Student: How does a small helical binder grip a surface where greasy and aromatic side chains lie among charged ones? The target is a pyridoxamine 5'-phosphate oxidase family protein from Cellvibrionales.

Target sequence: MNAKLKGPWSEQQIADFFAESVFPLRLAAVAPDGFPVVASLWYLLQGDTLHCVSHQDSRLIGLLRDNDRVGFELAPNEPPYHGVRGQGIATLSPLGERDTLEKLLVRYLGDTNSTLAQWLLSRQAEEILIAIKPSRLFSWDYRQRMEDVAT

Starting binder: SKKLTDEQIIELMEALVKFLKASGFNVKNAQEIIDFLESMSKEQLKDFLKFVAKKAGLNFSDEQIESFLKSDEKQQKFISYAQSYISSQ

The two are predicted to dock like this:
């Protein structure tokens, strides 16, 4: 990744964490009134870019068309606490014939054979690709400390 | 009528949970379902819920689903039912 890193994890450890985790990404966008709006999205890491999809008429896409600056976090909701947060720039394009949605369905559902996966794929013409280029990444890892306390 | 009854909300909730589980969705709690549904536009969500209901043999009208999606009260009931149902599994 071509981002400034802080915290205990190397660039490779951060990439591995994104690749292995199947929690939703928490994405923060800036509304026109200046308030942040937080959404949960399925994501995948492709190269140094986080890819999400969202419907072209969703509130999130409307916000990102107005302001492409985002914050994000990926972390489990339970101890032991560890994760990555960051900020970057979101680029929007029609999903088109890209296989991003198919890859997301495999990642989060296991395959594309289910009725849910097929229903989502049949409507992919209405989806927007959100490509997030991180500029700063911050990792934290309290697993050792929290393990010592939890026992 | 043009509104879902409490029983019909329970039927819709159970249909959705079963549908998502059958699709490989990791349904640990109601919040994971809510997060997924909130990723959709309102029109997409209406189409999705109608599709799920139909697959479960439930014949809900567009007006019933639209009314459900506009009612904070009925959505709160749906969430409460989902939490109880998932916990009982």
């Amino acid at each position: 990744m071509n981002a400034k890193l802080k915290g205990p994890w190397s660039e490779q450890q951060i990439a591995d964490f994104f690749a292995e985790s199947v929690f939703p990404l928490r994405l923060a966008a800036v509304a026109p009134d200046g308030f942040p709006v937080v959404a949960s999205l399925w994501y995948l890491l492709q190269g140094d870019t986080l890819h999400c999809v969202s419907h072209q008429d969703s509130r999130l896409i409307g916000l990102l068309r107005d302001n492409d600056r985002v914050g994000f976090e990926l972390a489990p909701n339970e101890p032991p606490y560890h994760g990555v947060r960051g900020q970057g720039i979101a680029t929007l394009s029609p999903l088109g014939e890209r296989d991003t949605l198919e890859k997301l369905l495999v990642r989060y559902l296991g395959d594309t054979n289910s009725t849910l996966a097929q229903w989502l794929l049949s409507r992919q013409a209405e989806e927007i690709l959100i490509a997030i280029k991180p500029s700063r990444l911050f990792s934290w890892d309290y697993r050792q400390r929290m393990e010592d306390v939890a026992t | 009528s043009k509104k879902l009854t409490d029983e019909q909300i329970i039927e819709l909730m159970e249909a959705l949970v079963k549908f998502l589980k059958a699709s490989g969705f990791n349904v640990k709690n109601a919040q994971e379902i809510i997060d997924f549904l909130e990723s959709m536009s309102k029109e997409q969500l209406k189409d999705f819920l109608k599709f799920v209901a139909k697959k479960a043999g439930l014949n809900f009208s567009d007006e019933q689903i639209e009314s459900f999606l506009k009612s904070d009260e009925k959505q709160q009931k749906f969430i409460s039912y989902a939490q109880s149902y998932i916990s009982s599994q």

Tutor: It has to cover the nonpolar parts without stranding polar groups away from water. Every structure and outcome we discuss is computed, with designs judged at their predicted interface, and nothing is measured.

Student: What happens with Asp47Gly and Phe51Trp, both in the binder's third helix?

Tutor: The variant scores far below the starting design, our baseline. Asp47 forms a salt bridge with target Arg123, and Phe51 rests on target Thr115 and Trp119. After the substitutions, no reliable pose emerges. Glycine removes the charge and may loosen the helix, while tryptophan adds bulk. Either could be responsible.

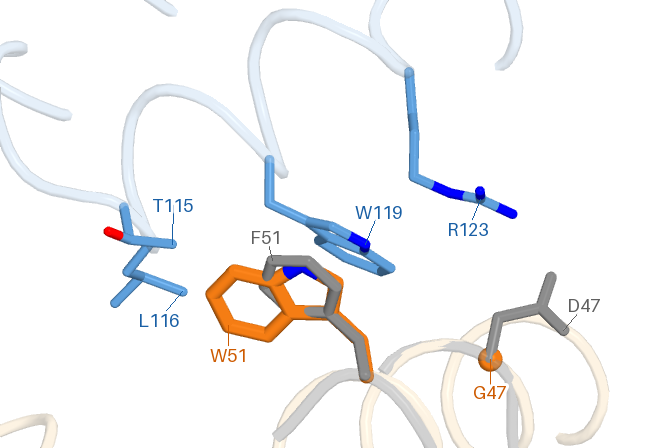
Asp47Gly and Phe51Trp overlaid on the earlier pose near target Thr115, Trp119 and Arg123, with old side chains gray, new ones orange and target residues blue. In every panel, a dashed line is a polar contact in that particular model; some don't hold up in repeat predictions, and the text doesn't count them.

Student: And Ser41Ala, in the loop before that helix?

Tutor: The modelled interface improves greatly, and this becomes the baseline. Alanine lies against target His55 and Asp57, as serine did, while binder Met40 gains contact with target Trp119. Shedding a hydroxyl that costs energy to pull from water may let the loop settle closer.

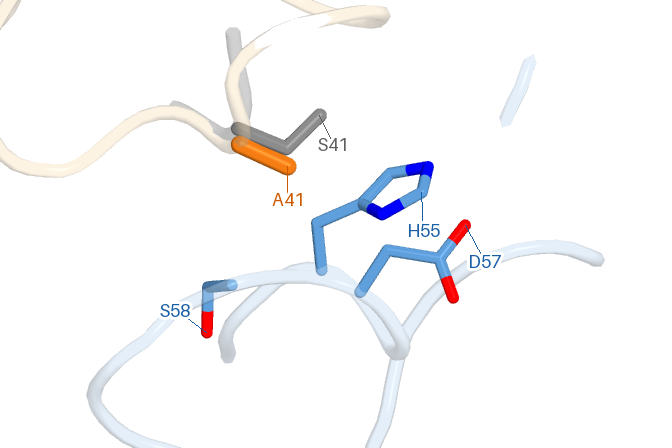
Ser41Ala beside target His55, Asp57 and Ser58.

Student: What about Phe48Leu in the third helix?

Tutor: It is expected to be a weaker binder, so Phe48 stays. The ring spans target Leu116 and Trp119, whereas leucine reaches only Trp119. Binder Gln44 gains a hydrogen bond to target Glu127, apparently too little to repay the lost nonpolar packing.

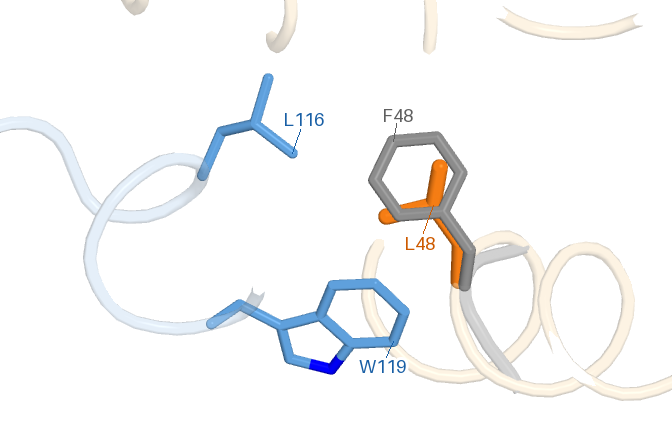
Phe48Leu with target Leu116 and Trp119.

Student: One turn along, Phe51Arg?

Tutor: That scores far below the baseline. The ring's contacts with target Thr115 and Trp119 give way to an uncertain pose. Arginine can stack on tryptophan, but burying its charge here is probably costly.

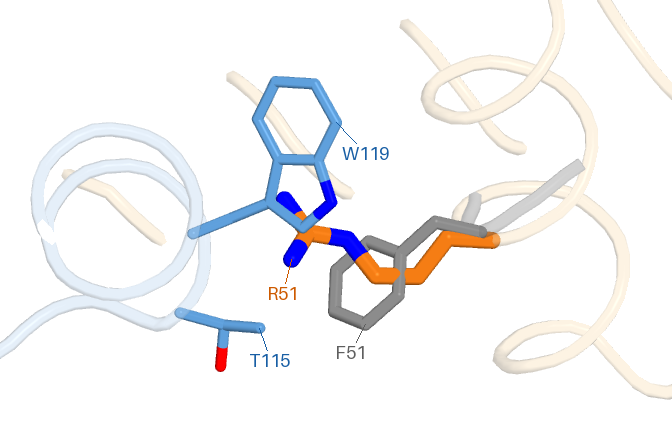
Phe51Arg overlaid on the earlier pose, near target Thr115 and Trp119.

Student: Suppose two loop residues change together, Gly24Leu and Ala41Ile?

Tutor: The modelled interface deteriorates sharply. Gly24 only grazes target Tyr108 and Leu109, and Ala41 sits against His55 and Asp57, but the variant cannot be placed with confidence. Isoleucine may crowd its neighbours, or leucine may restrict the other loop; this pairing cannot tell us which.

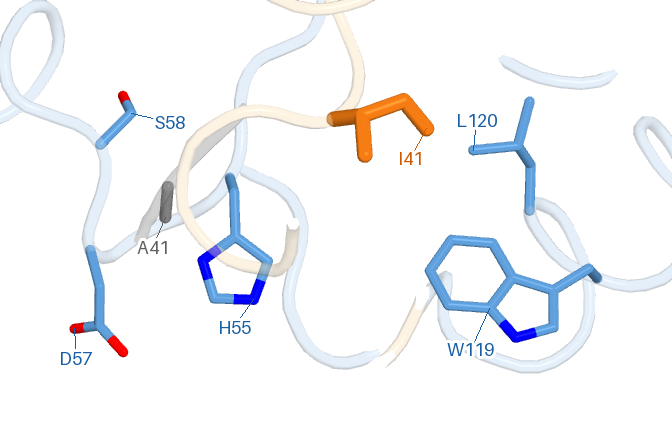
Ala41Ile overlaid on the earlier pose, near target His55, Asp57 and Ser58.

Student: How about Phe36Leu in the second helix, with Gln44Glu in the third?

Tutor: Together they score below the baseline and are dropped. Phe36 nestles against target Trp42 and Leu116, while leucine finds no consistent partner. Glu44 keeps glutamine's contact with target His55 and adds Trp119, but lies near the like charge of Glu127. Binder Asp35 gains a salt bridge to target Arg26, yet Met40 stops packing on target Trp119, and Asp47 on target Arg123.

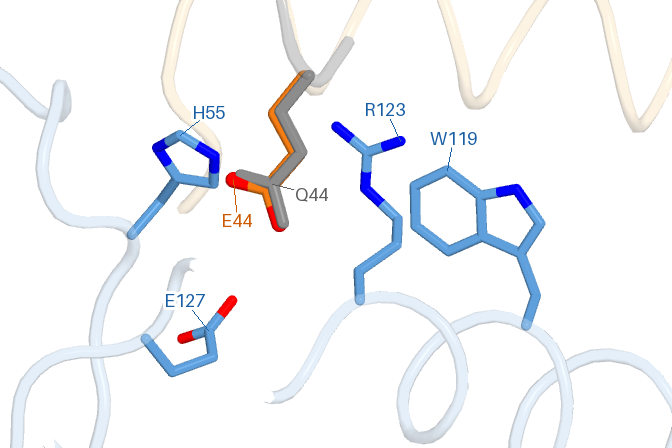
Gln44Glu among target His55, Trp119, Arg123 and Glu127.

Student: And Phe36Leu alone?

Tutor: We expect a much weaker binder. Leucine again loses the ring's hold on target Trp42 and Leu116, the pose shifts, and the same packing by binder Met40 and Asp47 disappears. The ring seems to anchor the whole arrangement. Since the pair fared less badly, Glu44 may have softened the damage.

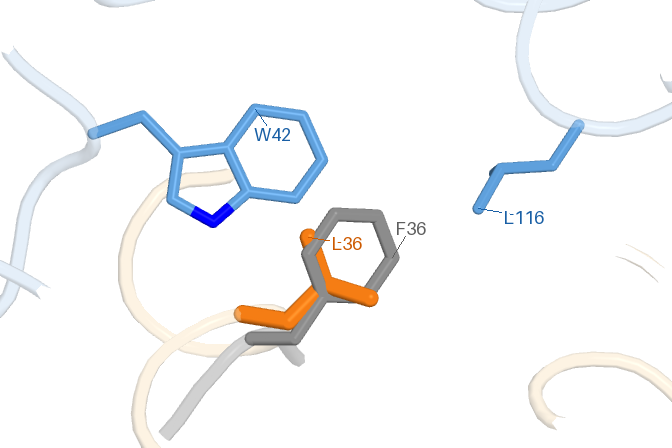
Phe36Leu with target Trp42 and Leu116.

Student: What do Asp35Leu in the second helix and Met40Val in the following loop do?

Tutor: They score far below the baseline, leaving no dependable pose. Asp35 touches target Ser40, so leucine puts a greasy group in a polar spot. Valine is shorter than methionine and may fail to reach target Trp119. Both explanations are plausible, and neither is isolated.

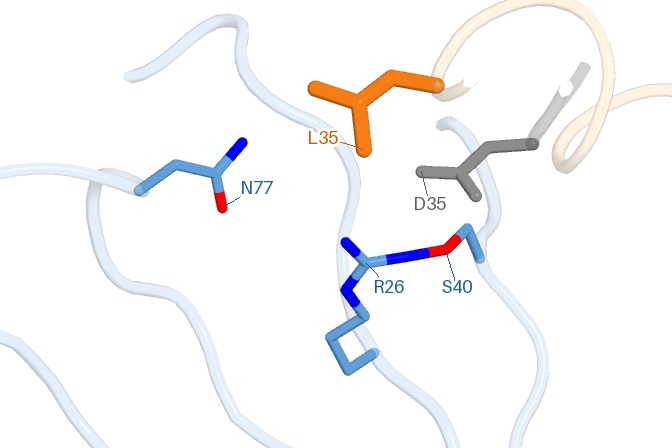
Asp35Leu near target Arg26, Ser40 and Asn77.

Student: Back in the third helix, what of Phe51Asp?

Tutor: The modelled interface deteriorates badly, and the binder's position becomes unclear. A short carboxylate is a poor stand-in for a ring covering target Thr115 and Trp119. With either charge faring poorly, this spot appears to need nonpolar surface.

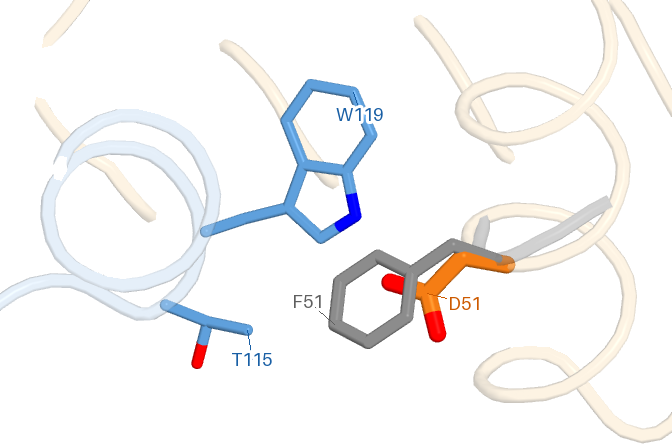
Phe51Asp overlaid on the earlier pose, near target Thr115 and Trp119.

Student: Phe19Trp in the first helix and Phe48Tyr both keep an aromatic ring. How do they fare together?

Tutor: The variant is expected to be a far weaker binder. Phe19 lies on target Thr115 and Leu116, and Phe48 on Leu116 and Trp119, but the new rings yield no trustworthy pose. The space around Leu116 may be too tight for the larger indole, the added hydroxyl, or both.

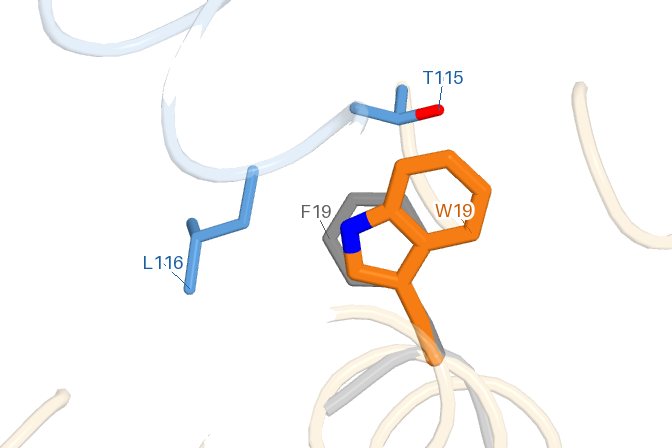
Phe19Trp overlaid on the earlier pose, near target Thr115 and Leu116.

Student: And Ser23Ile in the first helix, paired with Gln44Glu?

Tutor: This pair scores far below the baseline. Ser23 touches target Leu116 and Gln44 touches His55, and no convincing pose remains once both change. Isoleucine might seem a natural partner for leucine, but its branched side chain may not fit. The pair alone cannot assign blame.

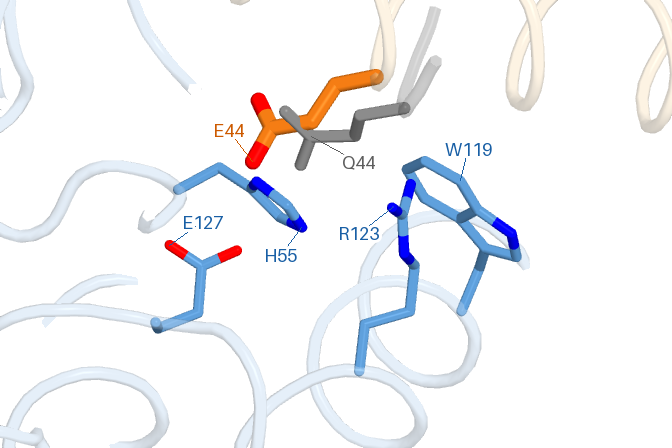
Gln44Glu with target His55, Trp119, Arg123 and Glu127.

Student: Ser39Thr adds just a methyl group to the second helix. What follows?

Tutor: The modelled interface deteriorates markedly, so serine stays. Ser39 merely brushes target Ser40, Ser54 and Ser58, whereas Thr39 makes a backbone hydrogen bond to Ser54. Binder Asp35 gains a hydrogen bond to target Ser40, and Phe36 reaches target Leu120. However, Met40 loses its packing on target Trp119, as does Asp47 on target Arg123. Perhaps the methyl tilts the binder, trading valuable contacts for lesser ones.

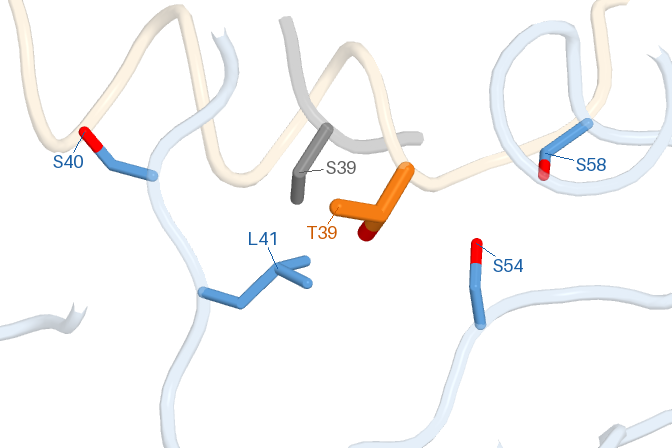
Ser39Thr beside target Ser40, Leu41, Ser54 and Ser58.

Student: What does Gln44Glu do by itself?

Tutor: It scores above the baseline and is carried forward. Glutamate lies against target His55 as glutamine did, and binder Asp35 gains a hydrogen bond to target Ser40. Having target Glu127 nearby should be unfavorable, so the contacts do not fully explain the gain. The result does cast suspicion on Phe36Leu and Ser23Ile in the earlier pairs.

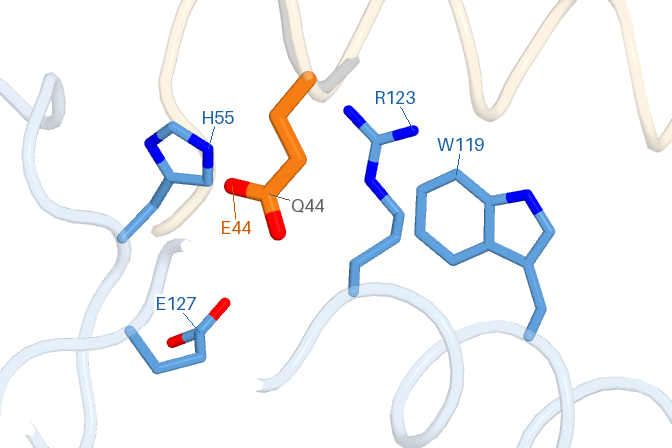
Gln44Glu near target His55, Trp119, Arg123 and Glu127.

Student: What about Gly24Gln in the loop after the first helix, with Glu32Tyr in the second helix?

Tutor: This variant is expected to be a stronger binder, and both substitutions join the baseline. Gln24 packs against target Leu109, which glycine hardly reached. Glu32 had no stable contact, but Tyr32 lies on target Phe23 and Pro24, whose rings suit an aromatic partner. Elsewhere, binder Ser23 gains a hydrogen bond to the backbone of target Leu116, Phe25 reaches that same leucine, and Phe36 reaches target Leu120. The interface broadens, though we cannot divide the credit.

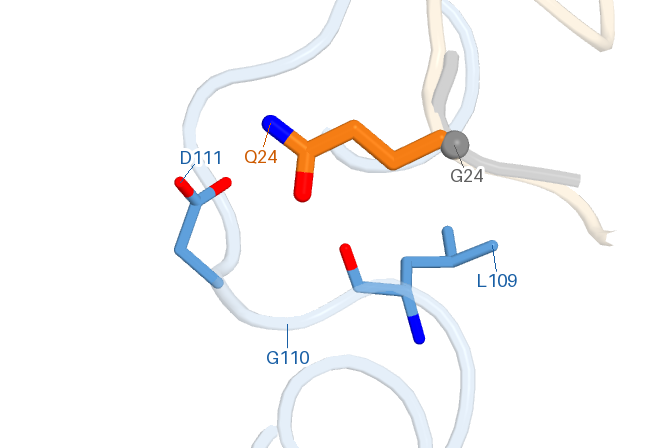
Gly24Gln with target Leu109, Gly110 and Asp111.

Student: From there, Ser23Tyr?

Tutor: The score falls far below the baseline. Binder Ser23 now hydrogen bonds through its backbone to target Ser114, and through its hydroxyl to the backbone of Leu116, against which it also packs. Tyrosine gives no reliable pose, probably because its ring is too large and holds the hydroxyl too far out.

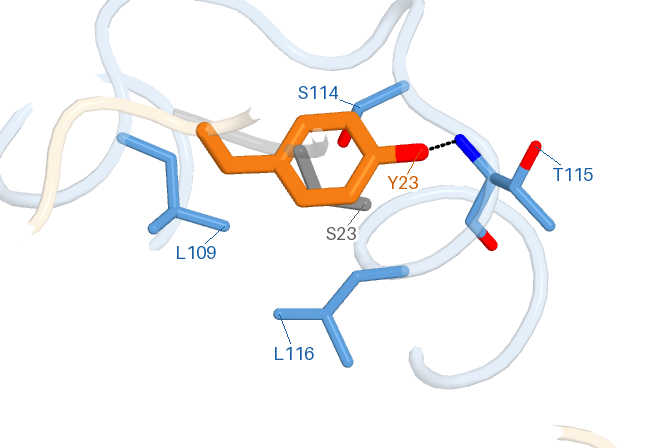
Ser23Tyr near target Leu109, Ser114, Thr115 and Leu116.

Student: And Ser23Ile on its own?

Tutor: Again the modelled interface deteriorates severely, with the binder's placement in doubt. Isoleucine adds bulk and cannot replace the hydroxyl's bond to the backbone of target Leu116. Every replacement tried here suggests a tight space suited to a small polar residue.

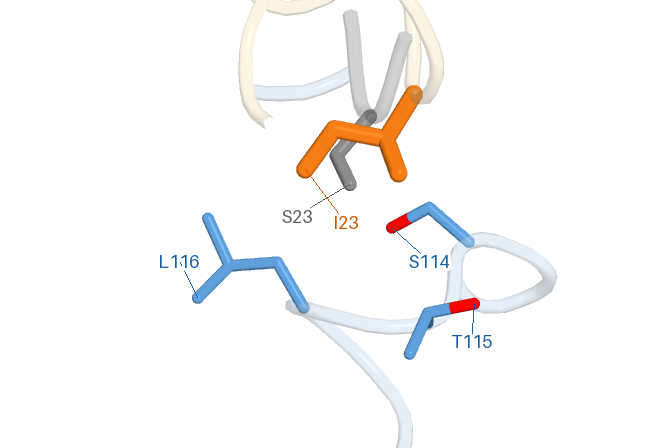
Ser23Ile beside target Ser114, Thr115 and Leu116.

Student: How does Phe36Val fare?

Tutor: It is predicted to be a much weaker binder. Phe36 bridges target Trp42, Leu116 and Leu120, and with valine no clear pose is found. As with leucine, being nonpolar seems insufficient without the ring's reach and flat face.

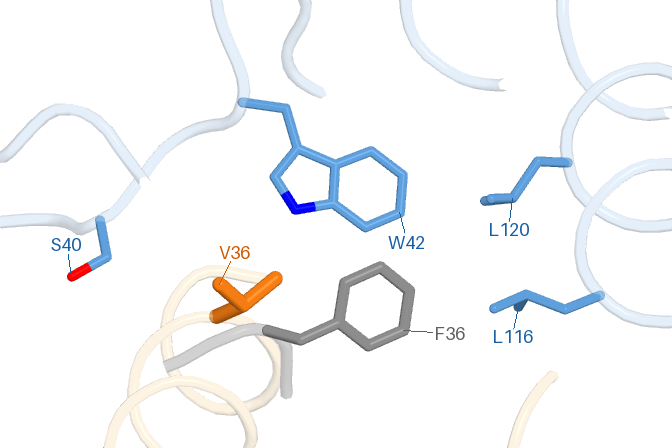
Phe36Val among target Ser40, Trp42, Leu116 and Leu120.

Student: Which design comes out best overall?

Tutor: The one carrying Gly24Gln, Glu32Tyr, Ser41Ala and Gln44Glu. It scores far above the start, and its interface is predicted with confidence.

Final binder: SKKLTDEQIIELMEALVKFLKASQFNVKNAQYIIDFLESMAKEELKDFLKFVAKKAGLNFSDEQIESFLKSDEKQQKFISYAQSYISSQ

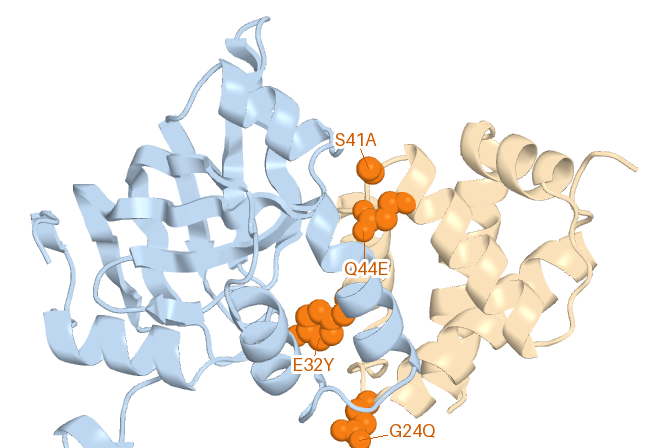
The final complex, with the target pale blue, the binder pale orange and the side chains that differ from the start as orange spheres.

Student: So what does this target want from a binder?

Tutor: The predictions favor an aromatic cluster, binder Phe19, Phe25, Phe36, Phe48 and Phe51, covering the patch formed by target Trp42, Leu109, Thr115, Leu116, Trp119 and Leu120. The evidence is most direct at binder positions 36, 48 and 51. Around that core they favor small residues at close approaches: Ser23 for its hydrogen bond, Ser39 and Ala41. Glu44 helps beside target His55, and Gln24 with Tyr32 extends the rim. The preferred design also keeps Met40 on target Trp119 and Asp47 paired with target Arg123, though neither is tested alone.

The predictions argue against shrinking the rings at binder positions 36 and 48, putting charge at 51, or adding bulk at 23 and 39. Larger rings in the core and isoleucine at 41 also look risky, although they appear only alongside other substitutions.